# Side-chain changes in a minibinder for a Methanolobus transcriptional regulator

The target is a transcriptional regulator from Methanolobus sp., or possibly one domain of it.

Target sequence: MQEEPLQKLNEKEYNVVKILQTIKVRRSHALVIVALAGRKELKSSEIEKVTGLCQPEVSNTMRDLRKMDWVSVQKDPFVEQKGRPHNLYKLKYPLKTIIKTLEKQILREQHENLKIIAKLKERT

Starting binder: MTEEEKEEKETEEMFDDAFMEKVYEVAEAFEAKNGILSDFLENDPELKKEYSKIFKEARKEMYAKYKAKAAERKAARKQ

The predicted pose of the binder on its target:
Amino acid sequence: MQEEPLQKLNEKEYNVVKILQTIKVRRSHALVIVALAGRKELKSSEIEKVTGLCQPEVSNTMRDLRKMDWVSVQKDPFVEQKGRPHNLYKLKYPLKTIIKTLEKQILREQHENLKIIAKLKERT
Amino acid sequence: MTEEEKEEKETEEMFDDAFMEKVYEVAEAFEAKNGILSDFLENDPELKKEYSKIFKEARKEMYAKYKAKAAERKAARKQ
Repeated sequence: MQEEPLQKLNEKEYNVVKILQTIKVRRSHALVIVALAGRKELKSSEIEKVTGLCQPEVSNTMRDLRKMDWVSVQKDPFVEQKGRPHNLYKLKYPLKTIIKTLEKQILREQHENLKIIAKLKERT
Repeated sequence: MTEEEKEEKETEEMFDDAFMEKVYEVAEAFEAKNGILSDFLENDPELKKEYSKIFKEARKEMYAKYKAKAAERKAARKQ
């Protein structure tokens, strides 16, 4: 008997996705982040099943998340025994850490916007 | 599920993962022409459809090469 890691996102997980969307995280990014946060390493086909995203959406999302350094890729340690080339994807940091990074980004953007407003006030 | 069906499913999953690593060229070519792919996949149904078609065509071509290579390996092992 094997554990079943392939359940679709549950209602609590979708609520987290909705919250991330309200702070302007792309839906595809939020789906994948939450899927990986609640599960062990997943291969790309498993990410499709859990999130409901199609392969082009998953591949582009993973490209974005890898550029952000939020996802790591690891070869299955049994690849050499049977030639299994699967990449296993996981969040590089806990969800809590990713949320802190988003908070810092929001605060920096707000600070930069206030600088712009200050410059406008000087010209008026 | 038969052993042959199980092998075929595993082979397709291995290919899907390998193709995902190679897809960056398709994405970058699309972005060079159209701009940021993530924006279009989320906000532009027509460009999403166009990208999905290009993606599927590239996948089909690469998969044909992959299956031919796997068949050559299988034949070599029986010798």

All structures and binding outcomes here are computational predictions, and none has been measured.

## Candidate 1: p.Glu21His + p.Ala27Glu

The prediction for p.Glu21His + p.Ala27Glu is strongly unfavorable against the reference, meaning the best design so far, here the starting binder. On binder helix 1, Glu21 forms a salt bridge with target Arg66 and hydrogen bonds with target Asn87 and Tyr89, while Ala27 rests against target Arg63.

The candidate has no reliable bound structure and is dropped. Losing the charge pair or crowding Arg63 could each be responsible.

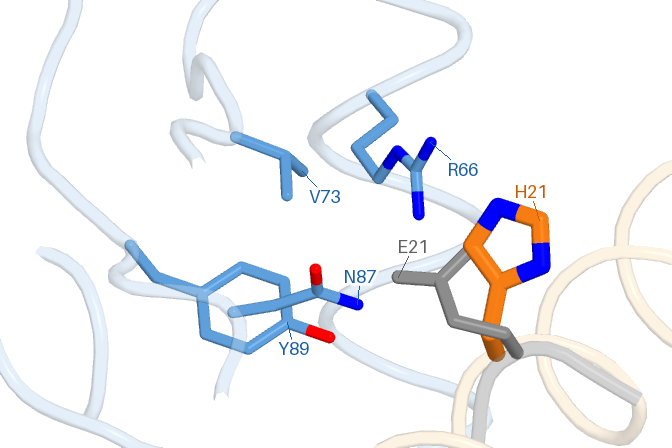
p.Glu21His overlaid on the reference pose near target Arg66, Asn87 and Tyr89, with the old side chain gray, the new one orange and target residues blue. The close-ups each come from a single predicted structure, whose polar contacts are dashed; the discussion ignores those that don't recur across predictions.

## Candidate 2: p.Met14Leu + p.Ala27Phe

Per the model, p.Met14Leu + p.Ala27Phe probably lowers affinity sharply. In the reference, binder Met14 on helix 1 lies against target Pro85, but the candidate finds no convincing placement. Branched leucine may fit the proline poorly, or phenylalanine may be too bulky beside target Arg63. Neither change is kept.

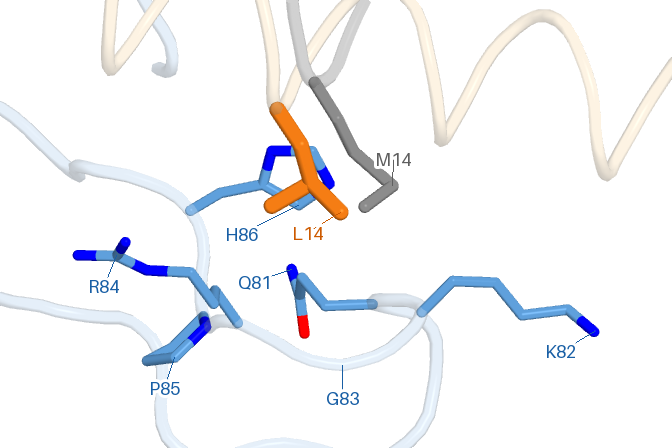
p.Met14Leu beside the target loop from Gln81 to His86.

## Candidate 3: p.Phe55His

Introduced into this binder, p.Phe55His is predicted to impair binding severely. Phe55, on binder helix 3, covers Gln55, Pro56 and Ser59 of a target helix. With histidine, the binder cannot be placed reliably, suggesting that this version depends on the larger, more hydrophobic ring. Phe55 stays.

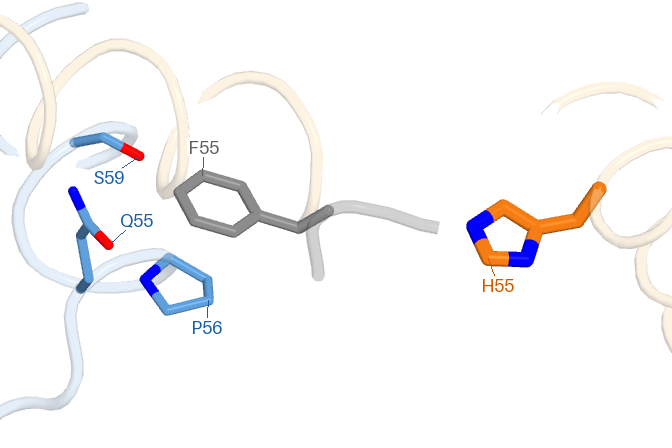
p.Phe55His overlaid on the reference pose, with target Gln55, Pro56 and Ser59.

## Candidate 4: p.Phe55Leu + p.Arg59Glu

With p.Phe55Leu + p.Arg59Glu, predicted affinity is much worse, and no dependable complex emerges. Leucine keeps binder position 55 hydrophobic but lacks a flat face for target Pro56. Glutamate reverses the charge of binder Arg59, which hydrogen bonds to target Gln55. Either could do the damage, and the reference stands.

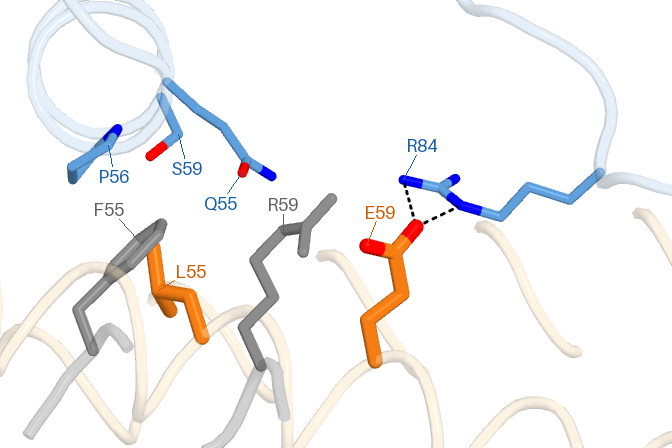
p.Phe55Leu + p.Arg59Glu with target Gln55, Pro56, Ser59 and Arg84.

## Candidate 5: p.Glu12Gln + p.Asp16Ala

The p.Glu12Gln + p.Asp16Ala variant is a stronger predicted binder than the reference. On binder helix 1, Glu12 has no stable partner and Asp16 only grazes target Gln55. After the changes the binder shifts: Gln12 brushes target Phe78, Val79, Glu80 and Pro85, and Ala16 nestles against target Pro85 and His86.

Binder Glu8 and Lys9 now reach target Val79, and binder Glu13 meets target Lys75. Binder Asp17 gives up its packing against target His86 and Asn87 and its hydrogen bond to the latter's backbone. Shedding two charges may let the helix lie closer to this loop, though their contributions cannot be separated. Both changes enter the reference.

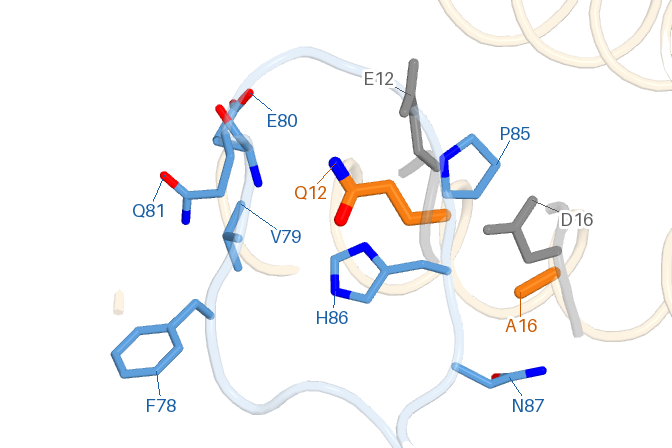
p.Glu12Gln + p.Asp16Ala, with the old binder overlaid on the new pose, near target Phe78 to Gln81 and Pro85 to Asn87.

## Candidate 6: p.Glu13Asp

For p.Glu13Asp, the computed effect is an increase in binding. Either acid at this helix 1 position lies against target Lys75, so the local contact does not explain the gain. The shorter side chain may let the binder settle differently, since its Phe15, Met20 and Arg59 gain contacts with target Pro85, Arg66 and Arg84, respectively. Asp13 is carried forward.

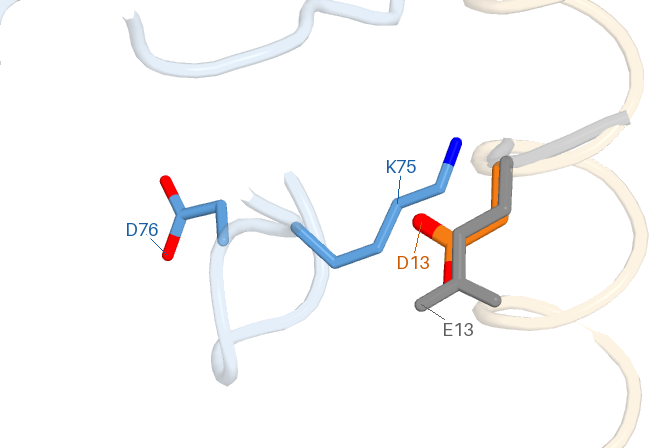
p.Glu13Asp beside target Lys75 and Asp76.

## Candidate 7: p.Asp13Trp + p.Leu37Ser

The pairing p.Asp13Trp + p.Leu37Ser is modelled as highly unfavorable, with no trustworthy binding geometry. Tryptophan puts a bulky ring where a small acid meets target Lys75. Serine removes most of the side chain that binder Leu37, on helix 2, sets against target Asn60. Crowding, lost packing or both may be at work, and the pair is discarded.

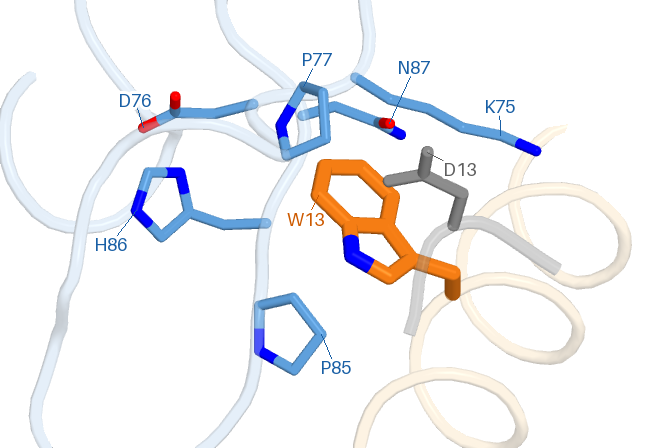
p.Asp13Trp with target Lys75 to Pro77 and Pro85 to Asn87.

## Candidate 8: p.Asp17Ser

According to the model, p.Asp17Ser probably causes a large drop in affinity. In the reference, Asp17 on binder helix 1 forms a salt bridge with target Lys75 and a hydrogen bond with target Asn87. Serine is neutral and probably too short to link both ends of that loop. The candidate lacks a clear bound position, so Asp17 stays.

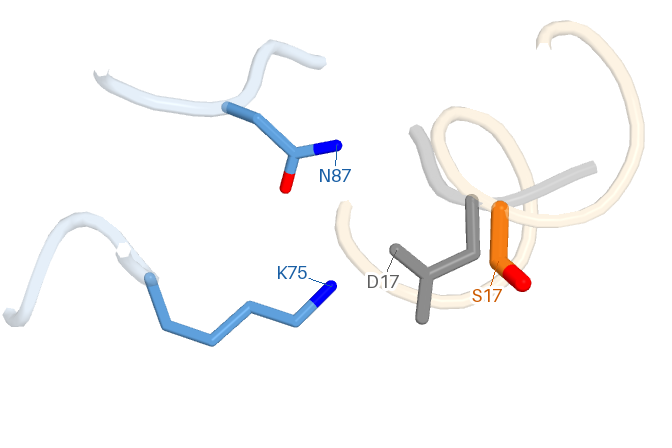
p.Asp17Ser overlaid on the reference pose, with target Lys75 and Asn87.

## Candidate 9: p.Val23Glu + p.Tyr24Asp

In this binder, p.Val23Glu + p.Tyr24Asp improves predicted binding. On binder helix 1, Val23 hardly reaches target Ser59, whereas Glu23 hydrogen bonds to it. Binder Tyr24 leans on target Arg63 and Arg66; Asp24 keeps the first contact and forms a salt bridge with Arg66.

Binder Asp13 also gains a backbone hydrogen bond with target Lys75, while binder Arg59 loses its hydrogen bond to target Gln55 and its contact with target Arg84. Acids plausibly suit this arginine-bearing target helix, although neither change is tested alone. Both join the reference.

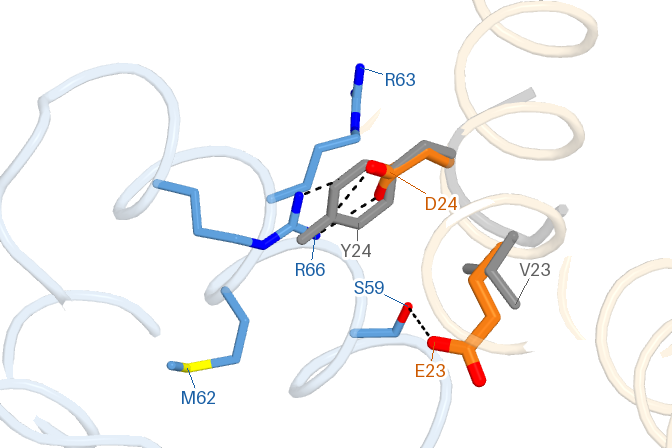
p.Val23Glu + p.Tyr24Asp with target Ser59, Met62, Arg63 and Arg66.

## Candidate 10: p.Phe55His

With p.Phe55His on the current reference, predicted affinity is roughly maintained. Histidine still meets target Gln55 and Pro56 but loses Ser59. The contrast with candidate 3 suggests that the revised helix 1 makes the binder less dependent on this ring. With no clear gain, the change is not kept.

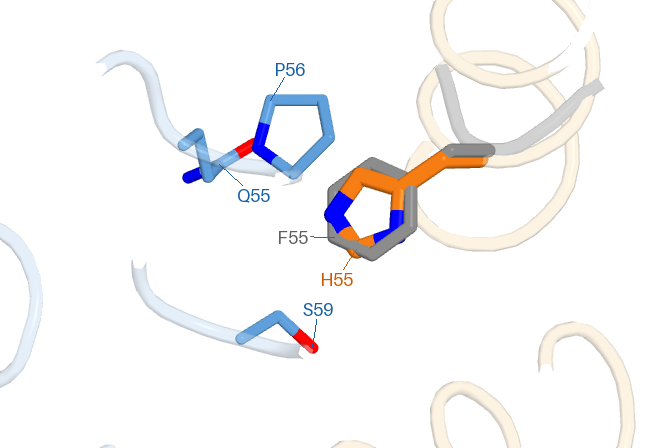
p.Phe55His with target Gln55, Pro56 and Ser59.

## Candidate 11: p.Lys48Ile

The p.Lys48Ile variant is expected to bind about as well as the reference. Lys48, on binder helix 3, lies along target Glu57 and forms a salt bridge with it, while isoleucine makes no lasting contact. The bridge apparently adds little, as is common when water competes for charged groups. The reference is unchanged.

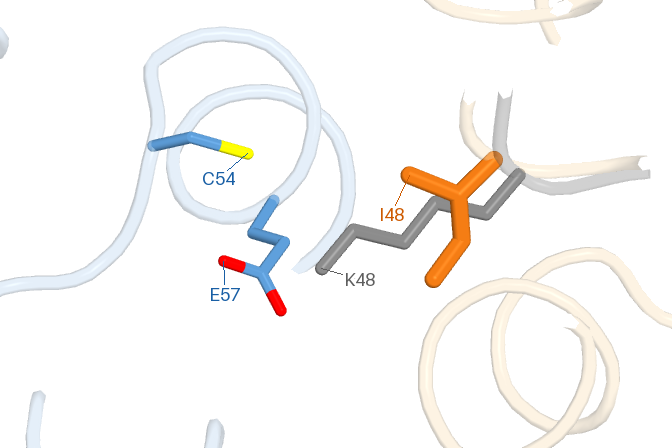
p.Lys48Ile near target Cys54 and Glu57.

## Candidate 12: p.Phe15Gly + p.Phe55His

For p.Phe15Gly + p.Phe55His, the computed effect is a large decrease in binding, with no reliable complex. Glycine removes the ring that binder Phe15 sets against target Pro85 and may loosen helix 1. Since His55 alone is tolerated here, suspicion falls on glycine or the combination. Both are dropped.

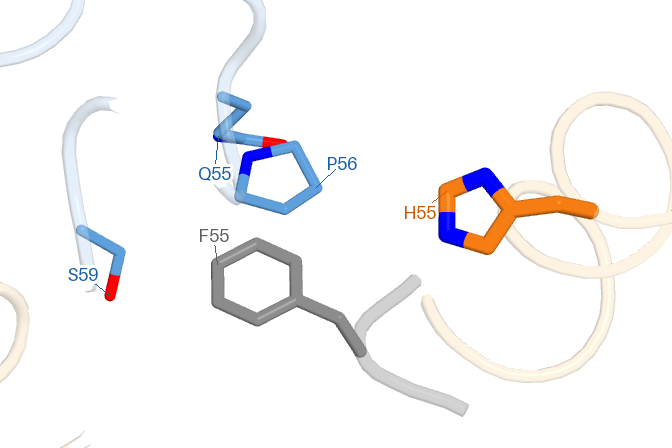
p.Phe55His overlaid on the reference pose beside target Gln55, Pro56 and Ser59.

## Candidate 13: p.Leu47Lys + p.Phe55His

The prediction for p.Leu47Lys + p.Phe55His is essentially no effect. Position 47 on binder helix 3 has no consistent target partner as leucine or lysine, which probably explains its tolerance. Binder His55 retains only the contact with target Pro56. Neither change is adopted.

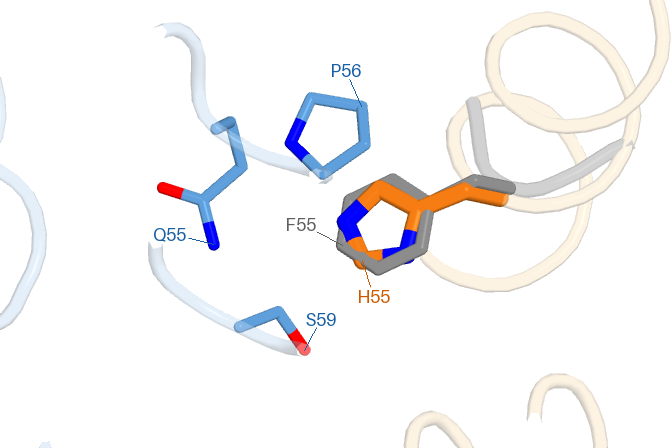
p.Phe55His near target Gln55, Pro56 and Ser59.

## Candidate 14: p.Ala27Val + p.Leu37Met

Per the model, p.Ala27Val + p.Leu37Met probably lowers affinity a great deal. Binder Val27 touches target Ser59 and Asn60 as well as alanine's partner Arg63, and binder Met37 meets Asn60 just as leucine does.

Elsewhere, binder Ala16 gains a backbone hydrogen bond with target Asn87, and binder Lys48 and Tyr63 reach target Cys54 and Pro85, respectively. However, binder Lys9 leaves target Pro77, and binder Gln12 and Asp13 lose hydrogen bonds with target Glu80 and Lys75. The new side chains may nudge helix 1 out of register with that loop. The reference stands.

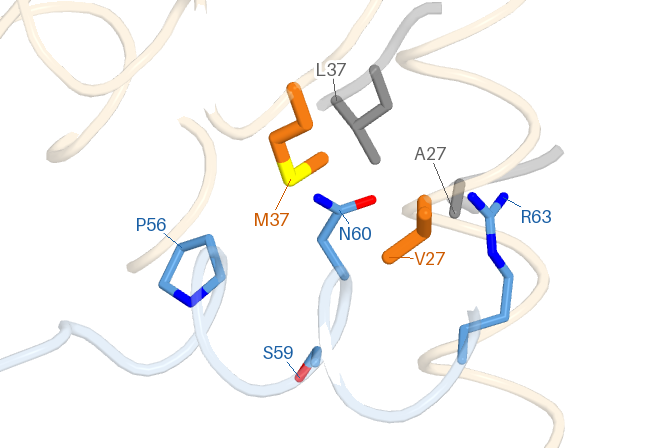
p.Ala27Val + p.Leu37Met with target Pro56, Ser59, Asn60 and Arg63.

## Candidate 15: p.Phe15Lys

Introducing p.Phe15Lys severely impairs predicted binding. A flexible, charged chain replaces the binder's ring against target Pro85, and no convincing complex remains. Aromatic faces stack well on proline, so losing that contact could explain both this result and candidate 12. Phe15 stays.

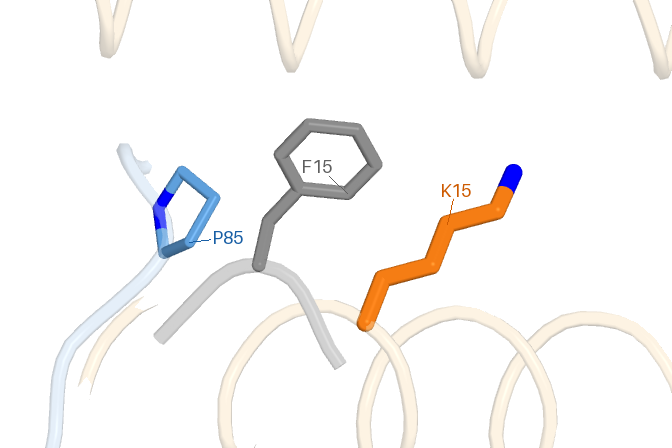
p.Phe15Lys overlaid on the reference pose beside target Pro85.

## Candidate 16: p.Ser52Ile + p.Phe55His

With p.Ser52Ile + p.Phe55His, expected affinity is far worse, and the binder's placement becomes uncertain. Binder Ser52, a turn from position 55 on helix 3, only skims target Pro56. Because His55 alone is tolerated on this reference, the bulkier isoleucine may crowd the proline or combine badly with histidine. The pair is set aside.

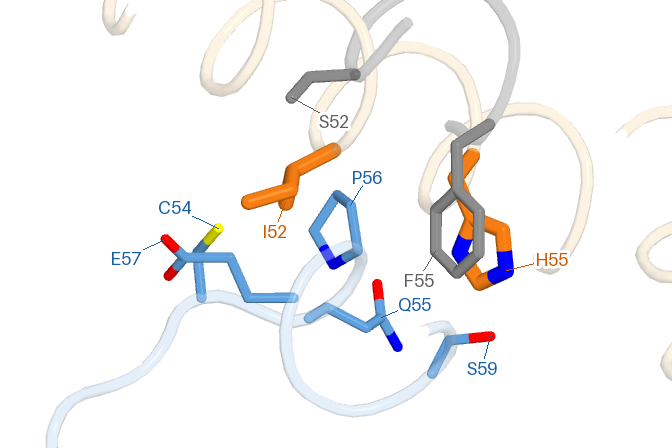
p.Ser52Ile + p.Phe55His overlaid on the reference pose, with target Cys54 to Glu57 and Ser59.

## Candidate 17: p.Ser38Thr

The p.Ser38Thr variant is predicted to bind about as effectively as the reference. On binder helix 2, either residue touches target Arg26 and hydrogen bonds to target Asn60 and Asp64. The shared hydroxyl appears to do the work, with room for an extra methyl group. Ser38 is retained.

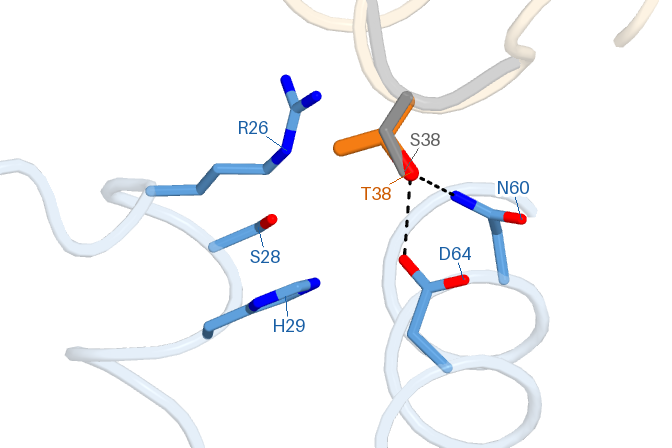
p.Ser38Thr with target Arg26, Asn60 and Asp64.

## The final design

The best design is candidate 9, carrying p.Glu12Gln + p.Glu13Asp + p.Asp16Ala + p.Val23Glu + p.Tyr24Asp. It is predicted to bind far better than the starting binder, with a confidently modelled interface.

Final sequence: MTEEEKEEKETQDMFADAFMEKEDEVAEAFEAKNGILSDFLENDPELKKEYSKIFKEARKEMYAKYKAKAAERKAARKQ

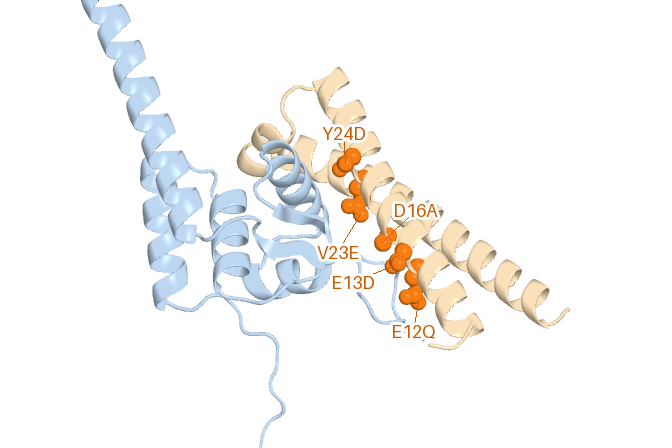
The whole final complex, with the target pale blue, the binder pale orange and side chains that differ from the start as orange spheres.

## What this target wants from a binder

Along the target loop from Lys75 to Asn87, the predictions favor an aromatic ring at binder position 15 and aspartates at 13 and 17 beside target Lys75. They also prefer neutral Gln12 and small Ala16, as a pair, over two acids.

Against the target helix, they favor binder Glu23 and Asp24 together, facing target Ser59, Arg63 and Arg66. Binder position 38 accepts serine or threonine, and position 55 sets a ring on target Pro56, with phenylalanine more dependable than histidine. Binder Glu31 pairs with target Arg63, and binder Asp39 and Glu42 with target Arg26, though these salt bridges are untested. Binder positions 47 and 48 appear forgiving.

The predictions argue most directly against losing the binder's Phe15 ring or Asp17 charge. Enlarging its Ala27 or Ser52, or replacing Leu37, also looks risky, although that evidence comes only from paired changes.